Target, peptidase A31 (hydrogen uptake protein): MKITVLGIGNILLKDEGVGVRVVEHLKKYNLPKEVELIDGGTATASLFPIFTETDHLIVIDAVKGKMSPGTIYQLGLNDLMPTKKASISLHDLGLLEALDMAKKIGKSPRSVVIFGIEPKEIDWGMELTPEINQKLPEIIRLVTEKIEEFLNS

Starting design, a 69-residue helical minibinder: DPARALLERGVRLVKESGDPELADEFQRIHGDLYQSYQANGSTYSPDDVARLAAYVDDLERRVERLLAQ

The two are predicted to dock like this:
Amino acid sequence: MKITVLGIGNILLKDEGVGVRVVEHLKKYNLPKEVELIDGGTATASLFPIFTETDHLIVIDAVKGKMSPGTIYQLGLNDLMPTKKASISLHDLGLLEALDMAKKIGKSPRSVVIFGIEPKEIDWGMELTPEINQKLPEIIRLVTEKIEEFLNS
Amino acid sequence: DPARALLERGVRLVKESGDPELADEFQRIHGDLYQSYQANGSTYSPDDVARLAAYVDDLERRVERLLAQ
Repeated sequence: MKITVLGIGNILLKDEGVGVRVVEHLKKYNLPKEVELIDGGTATASLFPIFTETDHLIVIDAVKGKMSPGTIYQLGLNDLMPTKKASISLHDLGLLEALDMAKKIGKSPRSVVIFGIEPKEIDWGMELTPEINQKLPEIIRLVTEKIEEFLNS
Repeated sequence: DPARALLERGVRLVKESGDPELADEFQRIHGDLYQSYQANGSTYSPDDVARLAAYVDDLERRVERLLAQ
């Protein structure tokens, strides 16, 4: 069993880097050996080989869903369908394209969960806003609880 | 962290310049270095740090000229 935790975002643009920051913090944890942490940055198409070897994929990214800053969404692949148009900052379609390619060769992850974090501010800066920084413990708890759920499934 | 300090300098310089071409350039340079960073287990090599330092030093001189006009 392989669980991949993928952080996505641009660390130069304040809260747009939240996914990467969560992964950075998770590196300090004593996680089960089944867990691989990936800093995906903004170039996710190159991650295709990893997806073909992953049983459970957890993605963390900034998501504009018109809720208050710090709102945490739990999304599945169906929420990323073009008709939803939504809420995920996947302007580079590489993640979805890589997952679709893995599906076409019968090697997609068994599950994909996206934790979307509503940003306070997307602007030049390498620090999360205080509002989003204060949410890091909750985001990490949700991720670690999802990891345990997968390990027990 | 030397790479993080250099990136913080670059971010301040791009922001101060208000120049979208410099912003685009800096993001491309960071993206190229980030690919190496990802391939090396989330670590910047000493060569990557040196290249970033040289770039940010050059960026600083260019922003200073831009703002002095």

The site is mostly loops. The binder's first helix lies against target L12, W124 and M126. Its second helix shares L12 and W124 and continues past target N10 and I11 to D39 and G41. All structures and binding outcomes here are computational estimates, and none has been measured. Each variant is built on the running best and compared with it, and edited positions always belong to the binder.

## Variant 1

What follows from R to Q at position 4, V to F at 11, Q to H at 27 and Y to N at 34? R4 pairs with target E127, V11 rests on target L12, W124 and M126, and Q27 and Y34 hydrogen-bond to target N10 and D39, respectively.

Result: The variant is predicted to bind much worse, and it cannot be placed reliably. Crowding at 11 or lost hydrogen bonds could be responsible.

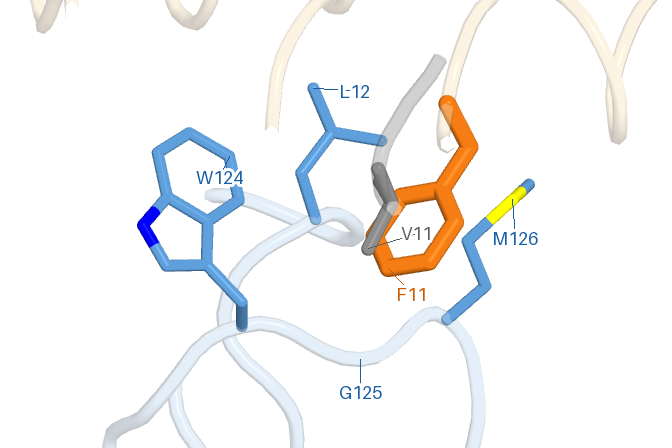
V to F at position 11, with the old side chain gray, the new one orange, and target L12, W124, G125 and M126 blue. These views use one predicted model apiece and draw its polar contacts as dashes; the text goes by what most predictions agree on, which may be fewer bonds.

## Variant 2

What about G to D at position 31 and S to G at 42? G31, in the second helix, has no lasting partner, while loop residue S42 hydrogen-bonds to target K27.

Result: The pair is predicted to be helpful, and this becomes the running best. D31 hydrogen-bonds to target T42, and binder K15 gains a salt bridge to target D123. These gains may outweigh the bond lost at 42, though neither edit is tested alone.

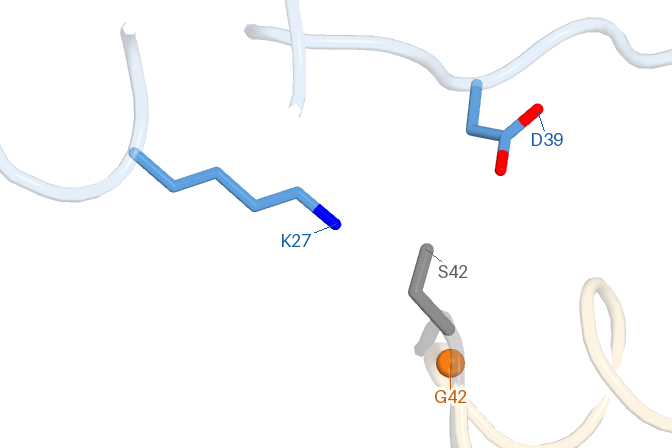
S to G at position 42, with target K27 and D39.

## Variant 3

How does the design take A to L at position 23 and D to T at 31? In the second helix, A23 lies against target W124 and D31 bonds to target T42.

Result: A much weaker binder is expected. L23 still meets W124, but T31 loses the hydrogen bond. Aspartate's carboxylate probably suits that hydroxyl-bearing partner better, although leucine's bulk may also matter.

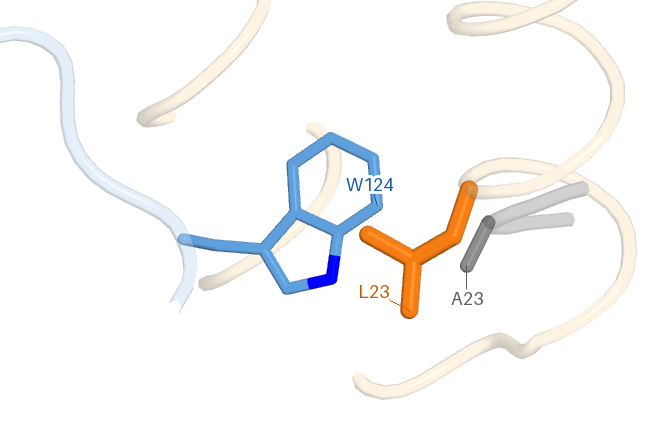
A to L at position 23, with target W124.

## Variant 4

What comes of L to F at position 7, F to L at 26, Q to D at 27 and Q to L at 35? L7 touches target M126, F26 covers target L12 and W124, Q27 bonds to target N10, and Q35 has no regular partner.

Result: Together the edits are predicted to be very harmful. F7 adds target L12 and D27 keeps the bond, but L26 only grazes its partners and the bridge to target D123 disappears. Redistributing bulk may unsettle both helices.

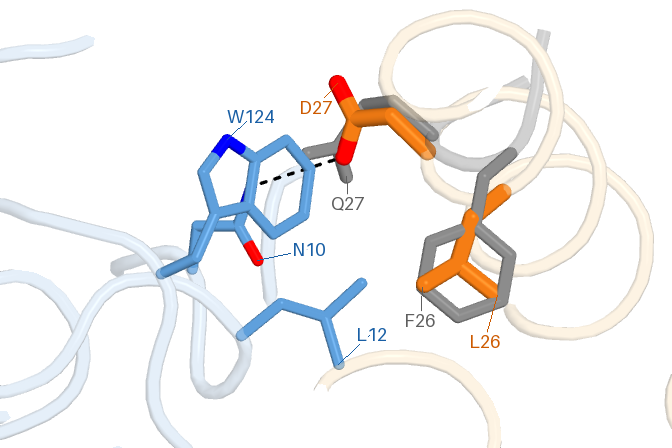
Q to D at position 27 and F to L at 26, with target N10, L12 and W124.

## Variant 5

Where do V to Y at position 11, F to G at 26, Y to W at 34 and Q to S at 35 lead? V11 and F26 share target L12 and W124, Y34 bonds to target D39, and Q35 is unengaged.

Result: Predicted binding is far worse, with no dependable arrangement of the complex. The larger rings may not fit, and glycine may loosen the second helix.

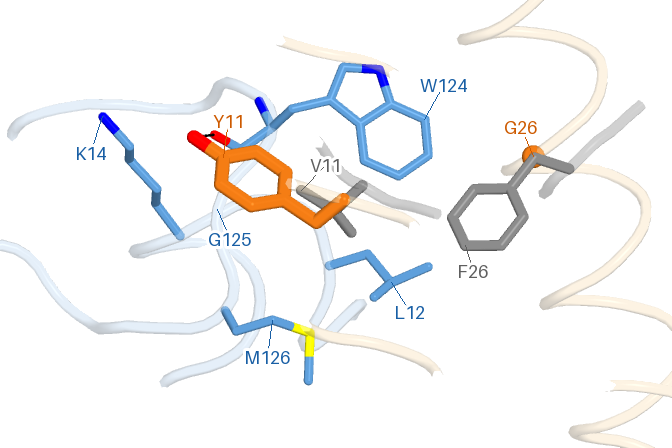
V to Y at position 11 and F to G at 26, with target L12, K14, W124 and M126.

## Variant 6

What happens with R to A at position 4, F to I at 26, Y to I at 37 and Q to M at 38? R4 meets target M126, F26 meets target L12 and W124, Y37 brushes target D39, and Q38 bonds to the backbone of target D39 and G40.

Result: This is expected to be a far weaker binder. Its placement is uncertain, so contacts cannot identify the cause.

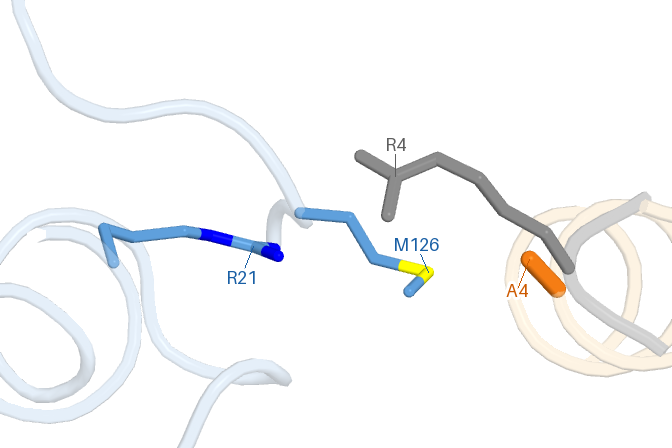
R to A at position 4, overlaid on the earlier design's pose, with target R21 and M126.

## Variant 7

How do E to L at position 8 and V to I at 14 affect things? In the first helix, E8 leans on target M126 and V14 on target W124.

Result: The edits are predicted to be harmless but bring no gain, and they are not kept. Both new side chains retain the same partners, while binder R4 and K15 lose contacts. Extra hydrophobic surface here seems to add little.

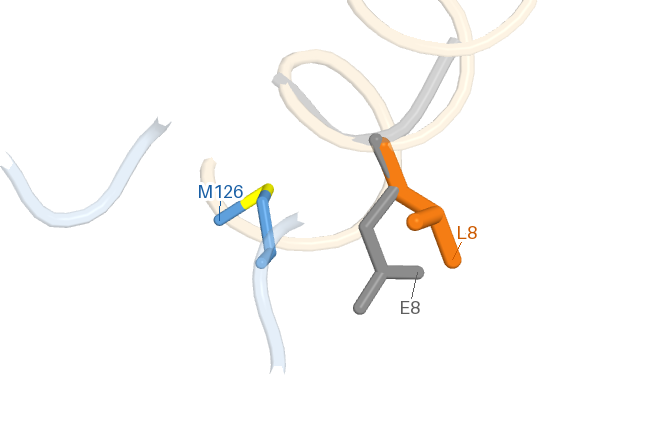
E to L at position 8, with target M126.

## Variant 8

What do Y to R at position 37 and Q to F at 38 bring? Late in the second helix, Y37 skims target D39, and Q38 hydrogen-bonds to the target backbone at D39 and G40.

Result: The variant is predicted to bind better and becomes the running best. R37 forms a salt bridge with target D39, while F38 nestles among target I38, G40, A43, S46, L47 and I50. Pairing charges and filling a largely nonpolar patch probably repay the lost backbone bonds, though the two contributions cannot be separated.

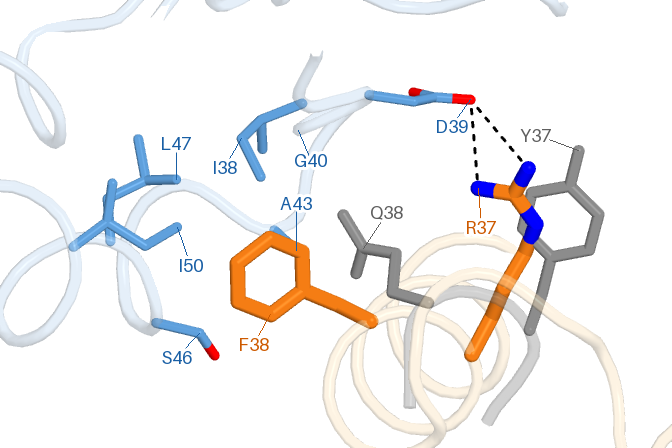
Q to F at position 38 and Y to R at 37, with target I38, D39, A43, L47 and I50.

## Variant 9

What is the effect of F to R at position 26, I to L at 29, D to E at 32 and V to I at 49? Only F26 consistently touches the target, at L12 and W124. I29 and D32 sit in the second helix, V49 in the third.

Result: A stronger binder is expected, and all four edits enter the running best. R26 keeps target W124 but leaves L12, and binder H30 regains contact with target I11. Arginine may make a cation–π interaction with the tryptophan ring, or the other edits, still without target partners, may steady the helices.

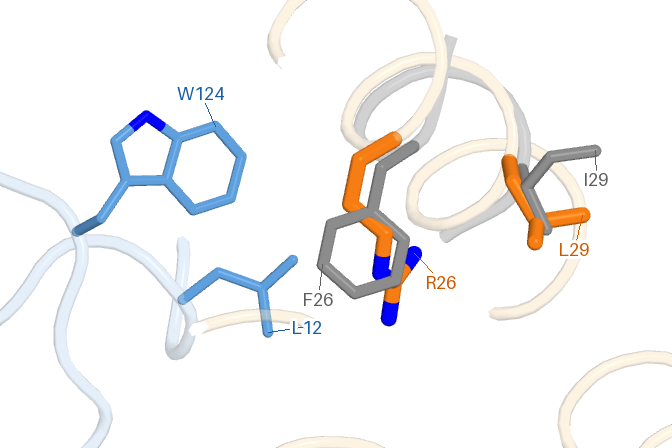
F to R at position 26 and I to L at 29, with target L12 and W124.

## Variant 10

What about L to M at position 7 and Q to S at 27? L7 now touches target L12 and M126, and Q27 bonds to target N10.

Result: The pair is predicted to be very harmful, leaving no trustworthy model of the complex. Serine may be too short to reach N10, and flexible methionine may fit less snugly than leucine.

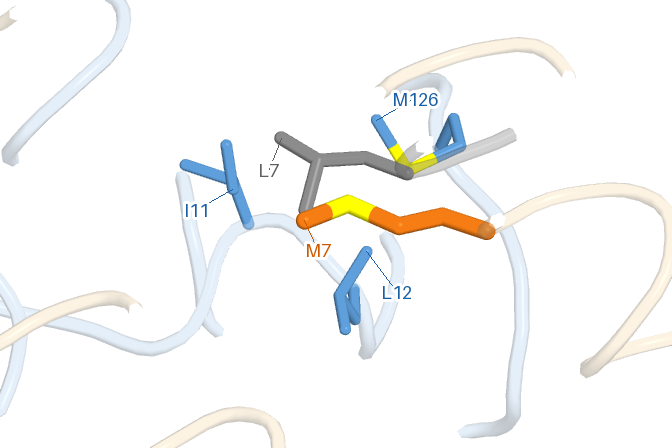
L to M at position 7, with target I11, L12 and M126.

## Variant 11

How does the design respond to K to G at position 15, R to M at 26, H to N at 30 and D to S at 31? K15 contacts target D123 and W124, R26 shares W124, H30 covers target I11 and L12, and D31 bonds to target T42.

Result: It is predicted to bind much worse. M26 reaches target L12 and W124, but G15 loses its partners, N30 keeps only L12, and S31 scarcely reaches T42. Shortening several side chains probably thins the interface too far.

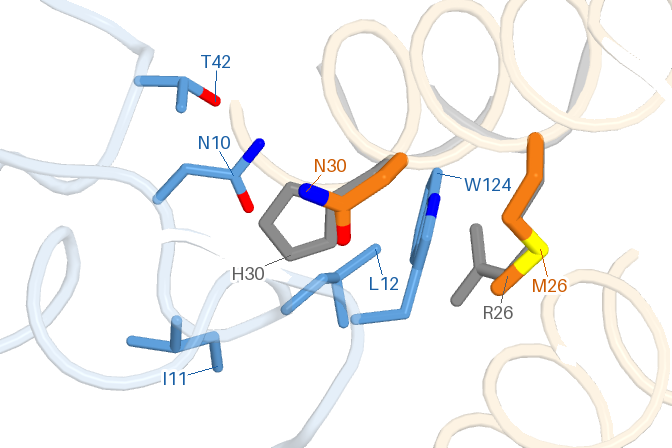
H to N at position 30 and R to M at 26, with target I11, L12, T42 and W124.

## Variant 12

What follows from L to F at position 7 and E to Q at 8? Both old residues touch target M126, and L7 also meets target L12.

Result: The expected outcome is a much weaker binder, with no clear binding position. Phenylalanine at 7 also appears in variant 4, so the ring may be too bulky, but neither variant isolates it.

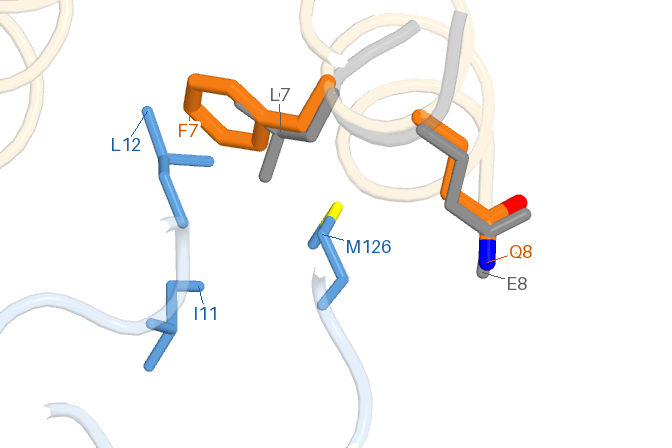
L to F at position 7 and E to Q at 8, with target I11, L12 and M126.

## Variant 13

What do E to R at position 25 and F to R at 38 do? E25 has no stable target partner, while F38 occupies the patch around target I38, L47 and I50.

Result: Predicted binding is far worse, and the docking is unreliable. A charge in that nonpolar patch is the likelier cause.

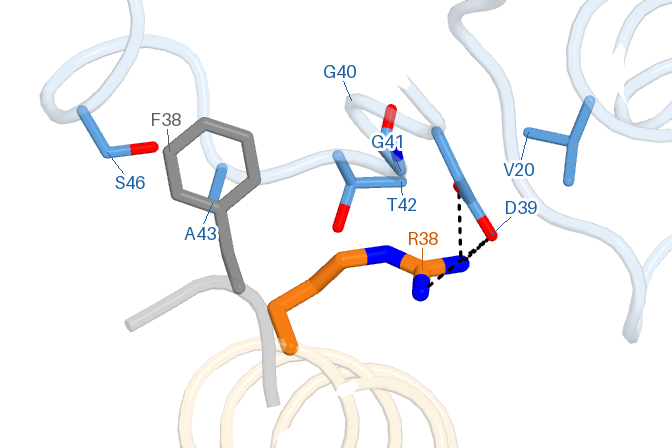
F to R at position 38, with target V20, D39, G40, A43 and S46.

## Variant 14

Where do L to F at position 7, Y to F at 34, R to I at 37 and F to L at 38 lead? L7 meets target L12 and M126, Y34 and R37 both hold target D39, and F38 sits by target L47.

Result: The set is predicted to be very harmful, and no convincing complex emerges. Removing both the hydroxyl and the charge that engage D39 is a plausible cause, alongside altered packing at 7 and 38.

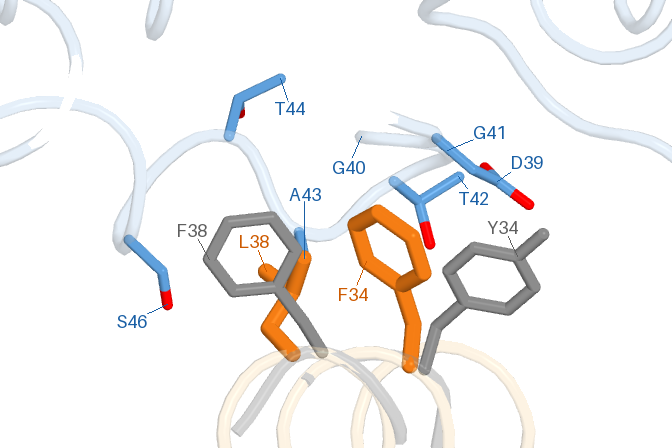
Y to F at position 34 and F to L at 38, overlaid on the earlier pose, with target D39, G40, G41 and A43.

## Variant 15

What comes of R to D at position 4, V to T at 11, R to H at 26 and R to K at 37? R4 touches target M126, V11 spans target L12 and W124 through M126, R26 meets target W124, and R37 pairs with target D39.

Result: The variant is predicted to bind worse. K37 preserves the salt bridge and H26 stays on W124, but T11 retains only W124 and D4 hardly reaches M126. Polar threonine may suit this hydrophobic spot less than the similarly shaped valine.

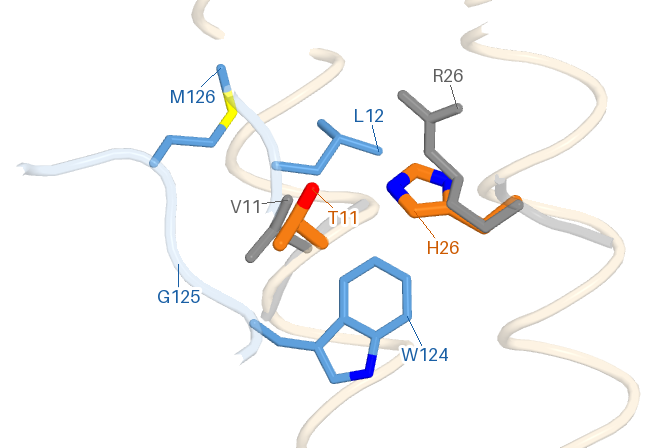
V to T at position 11 and R to H at 26, with target L12, W124, G125 and M126.

## Variant 16

How about A to E at position 23 and F to N at 38? A23 adjoins target W124, and F38 lies against target I38, L47 and I50.

Result: A far weaker binder is expected, and its orientation is unresolved. Each edit puts a polar group at a nonpolar contact, so either could be responsible.

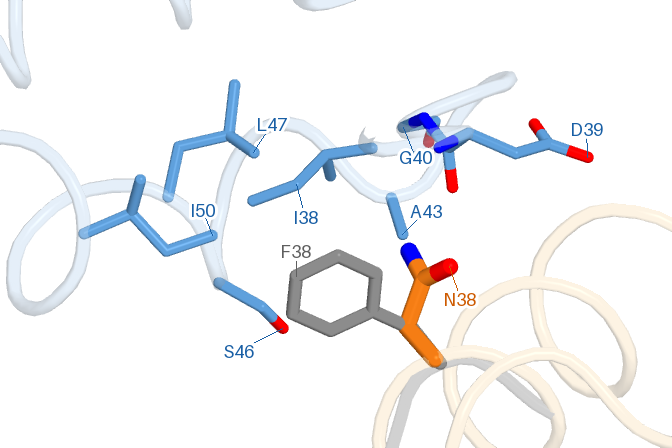
F to N at position 38, overlaid on the earlier pose, with target I38, A43, L47 and I50.

## Variant 17

What happens with V to F at position 11, H to L at 30, F to N at 38 and R to L at 51? V11 and H30 share target L12, F38 covers the patch by target L47, and R51, in the third helix, has no regular target contact.

Result: Binding is predicted to be much worse, without a credible placement. The edits at 11 and 38 echo variants 1 and 16, which makes them suspects without proving either responsible.

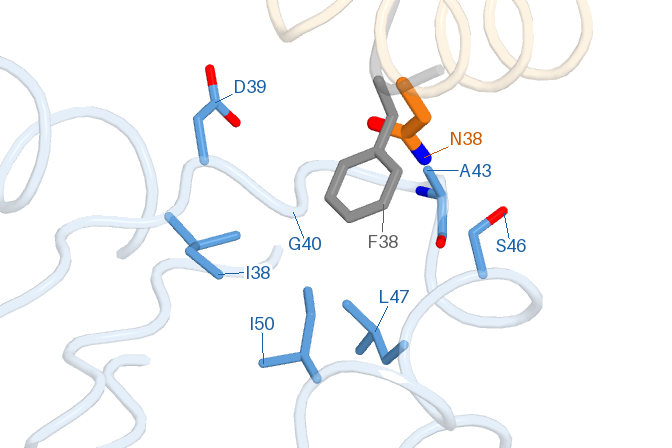
F to N at position 38, overlaid on the earlier pose, with target I38, S46, L47 and I50.

## Variant 18

What do A to H at position 23, D to K at 31, Y to H at 34 and F to K at 38 bring? The old residues engage target W124, T42, D39 and the L47 patch, respectively.

Result: The combination is predicted to be very harmful, and the binder cannot be positioned with confidence. Changing size or charge along the second helix probably disrupts several contacts at once.

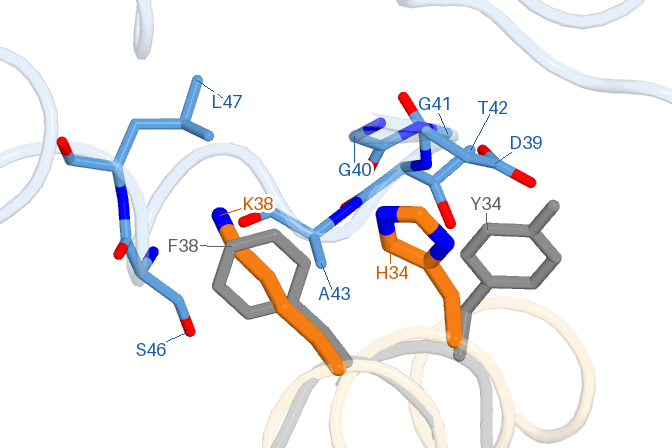
Y to H at position 34 and F to K at 38, overlaid on the earlier pose, with target D39, T42, A43 and L47.

## The overall best

Variant 9 is the overall best: DPARALLERGVRLVKESGDPELADERQRLHDELYQSRFANGGTYSPDDIARLAAYVDDLERRVERLLAQ

It carries the edits of variants 2, 8 and 9 and is predicted to bind far better than the start, with a confidently modelled interface.

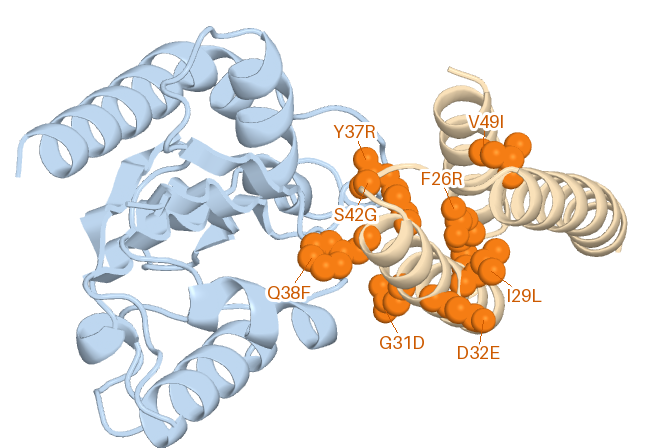
The final complex, with the target pale blue, the binder pale orange, and side chains that differ from the start as orange spheres.

## What this target wants

Around target L12, W124 and M126, the predictions favor modest nonpolar side chains, namely binder L7, V11 and A23, with K15 and R26 also lying against the tryptophan. Binder positions 8 and 14 tolerate leucine and isoleucine, respectively.

Along the second helix, they favor H30 against target I11 and L12, and hydrogen-bonding side chains with enough reach: Q27 for target N10, D31 for target T42 and Y34 for target D39. A positive charge at binder position 37 complements that same aspartate, and phenylalanine at 38 fills the patch formed by target I38, A43, L47 and I50.

The predictions disfavor variants with aromatic rings at binder positions 7 or 11, polar or charged replacements for F38, or side chains that give up the bonds to target N10, T42 and D39. Every variant combines edits, so these preferences for single positions remain inferences.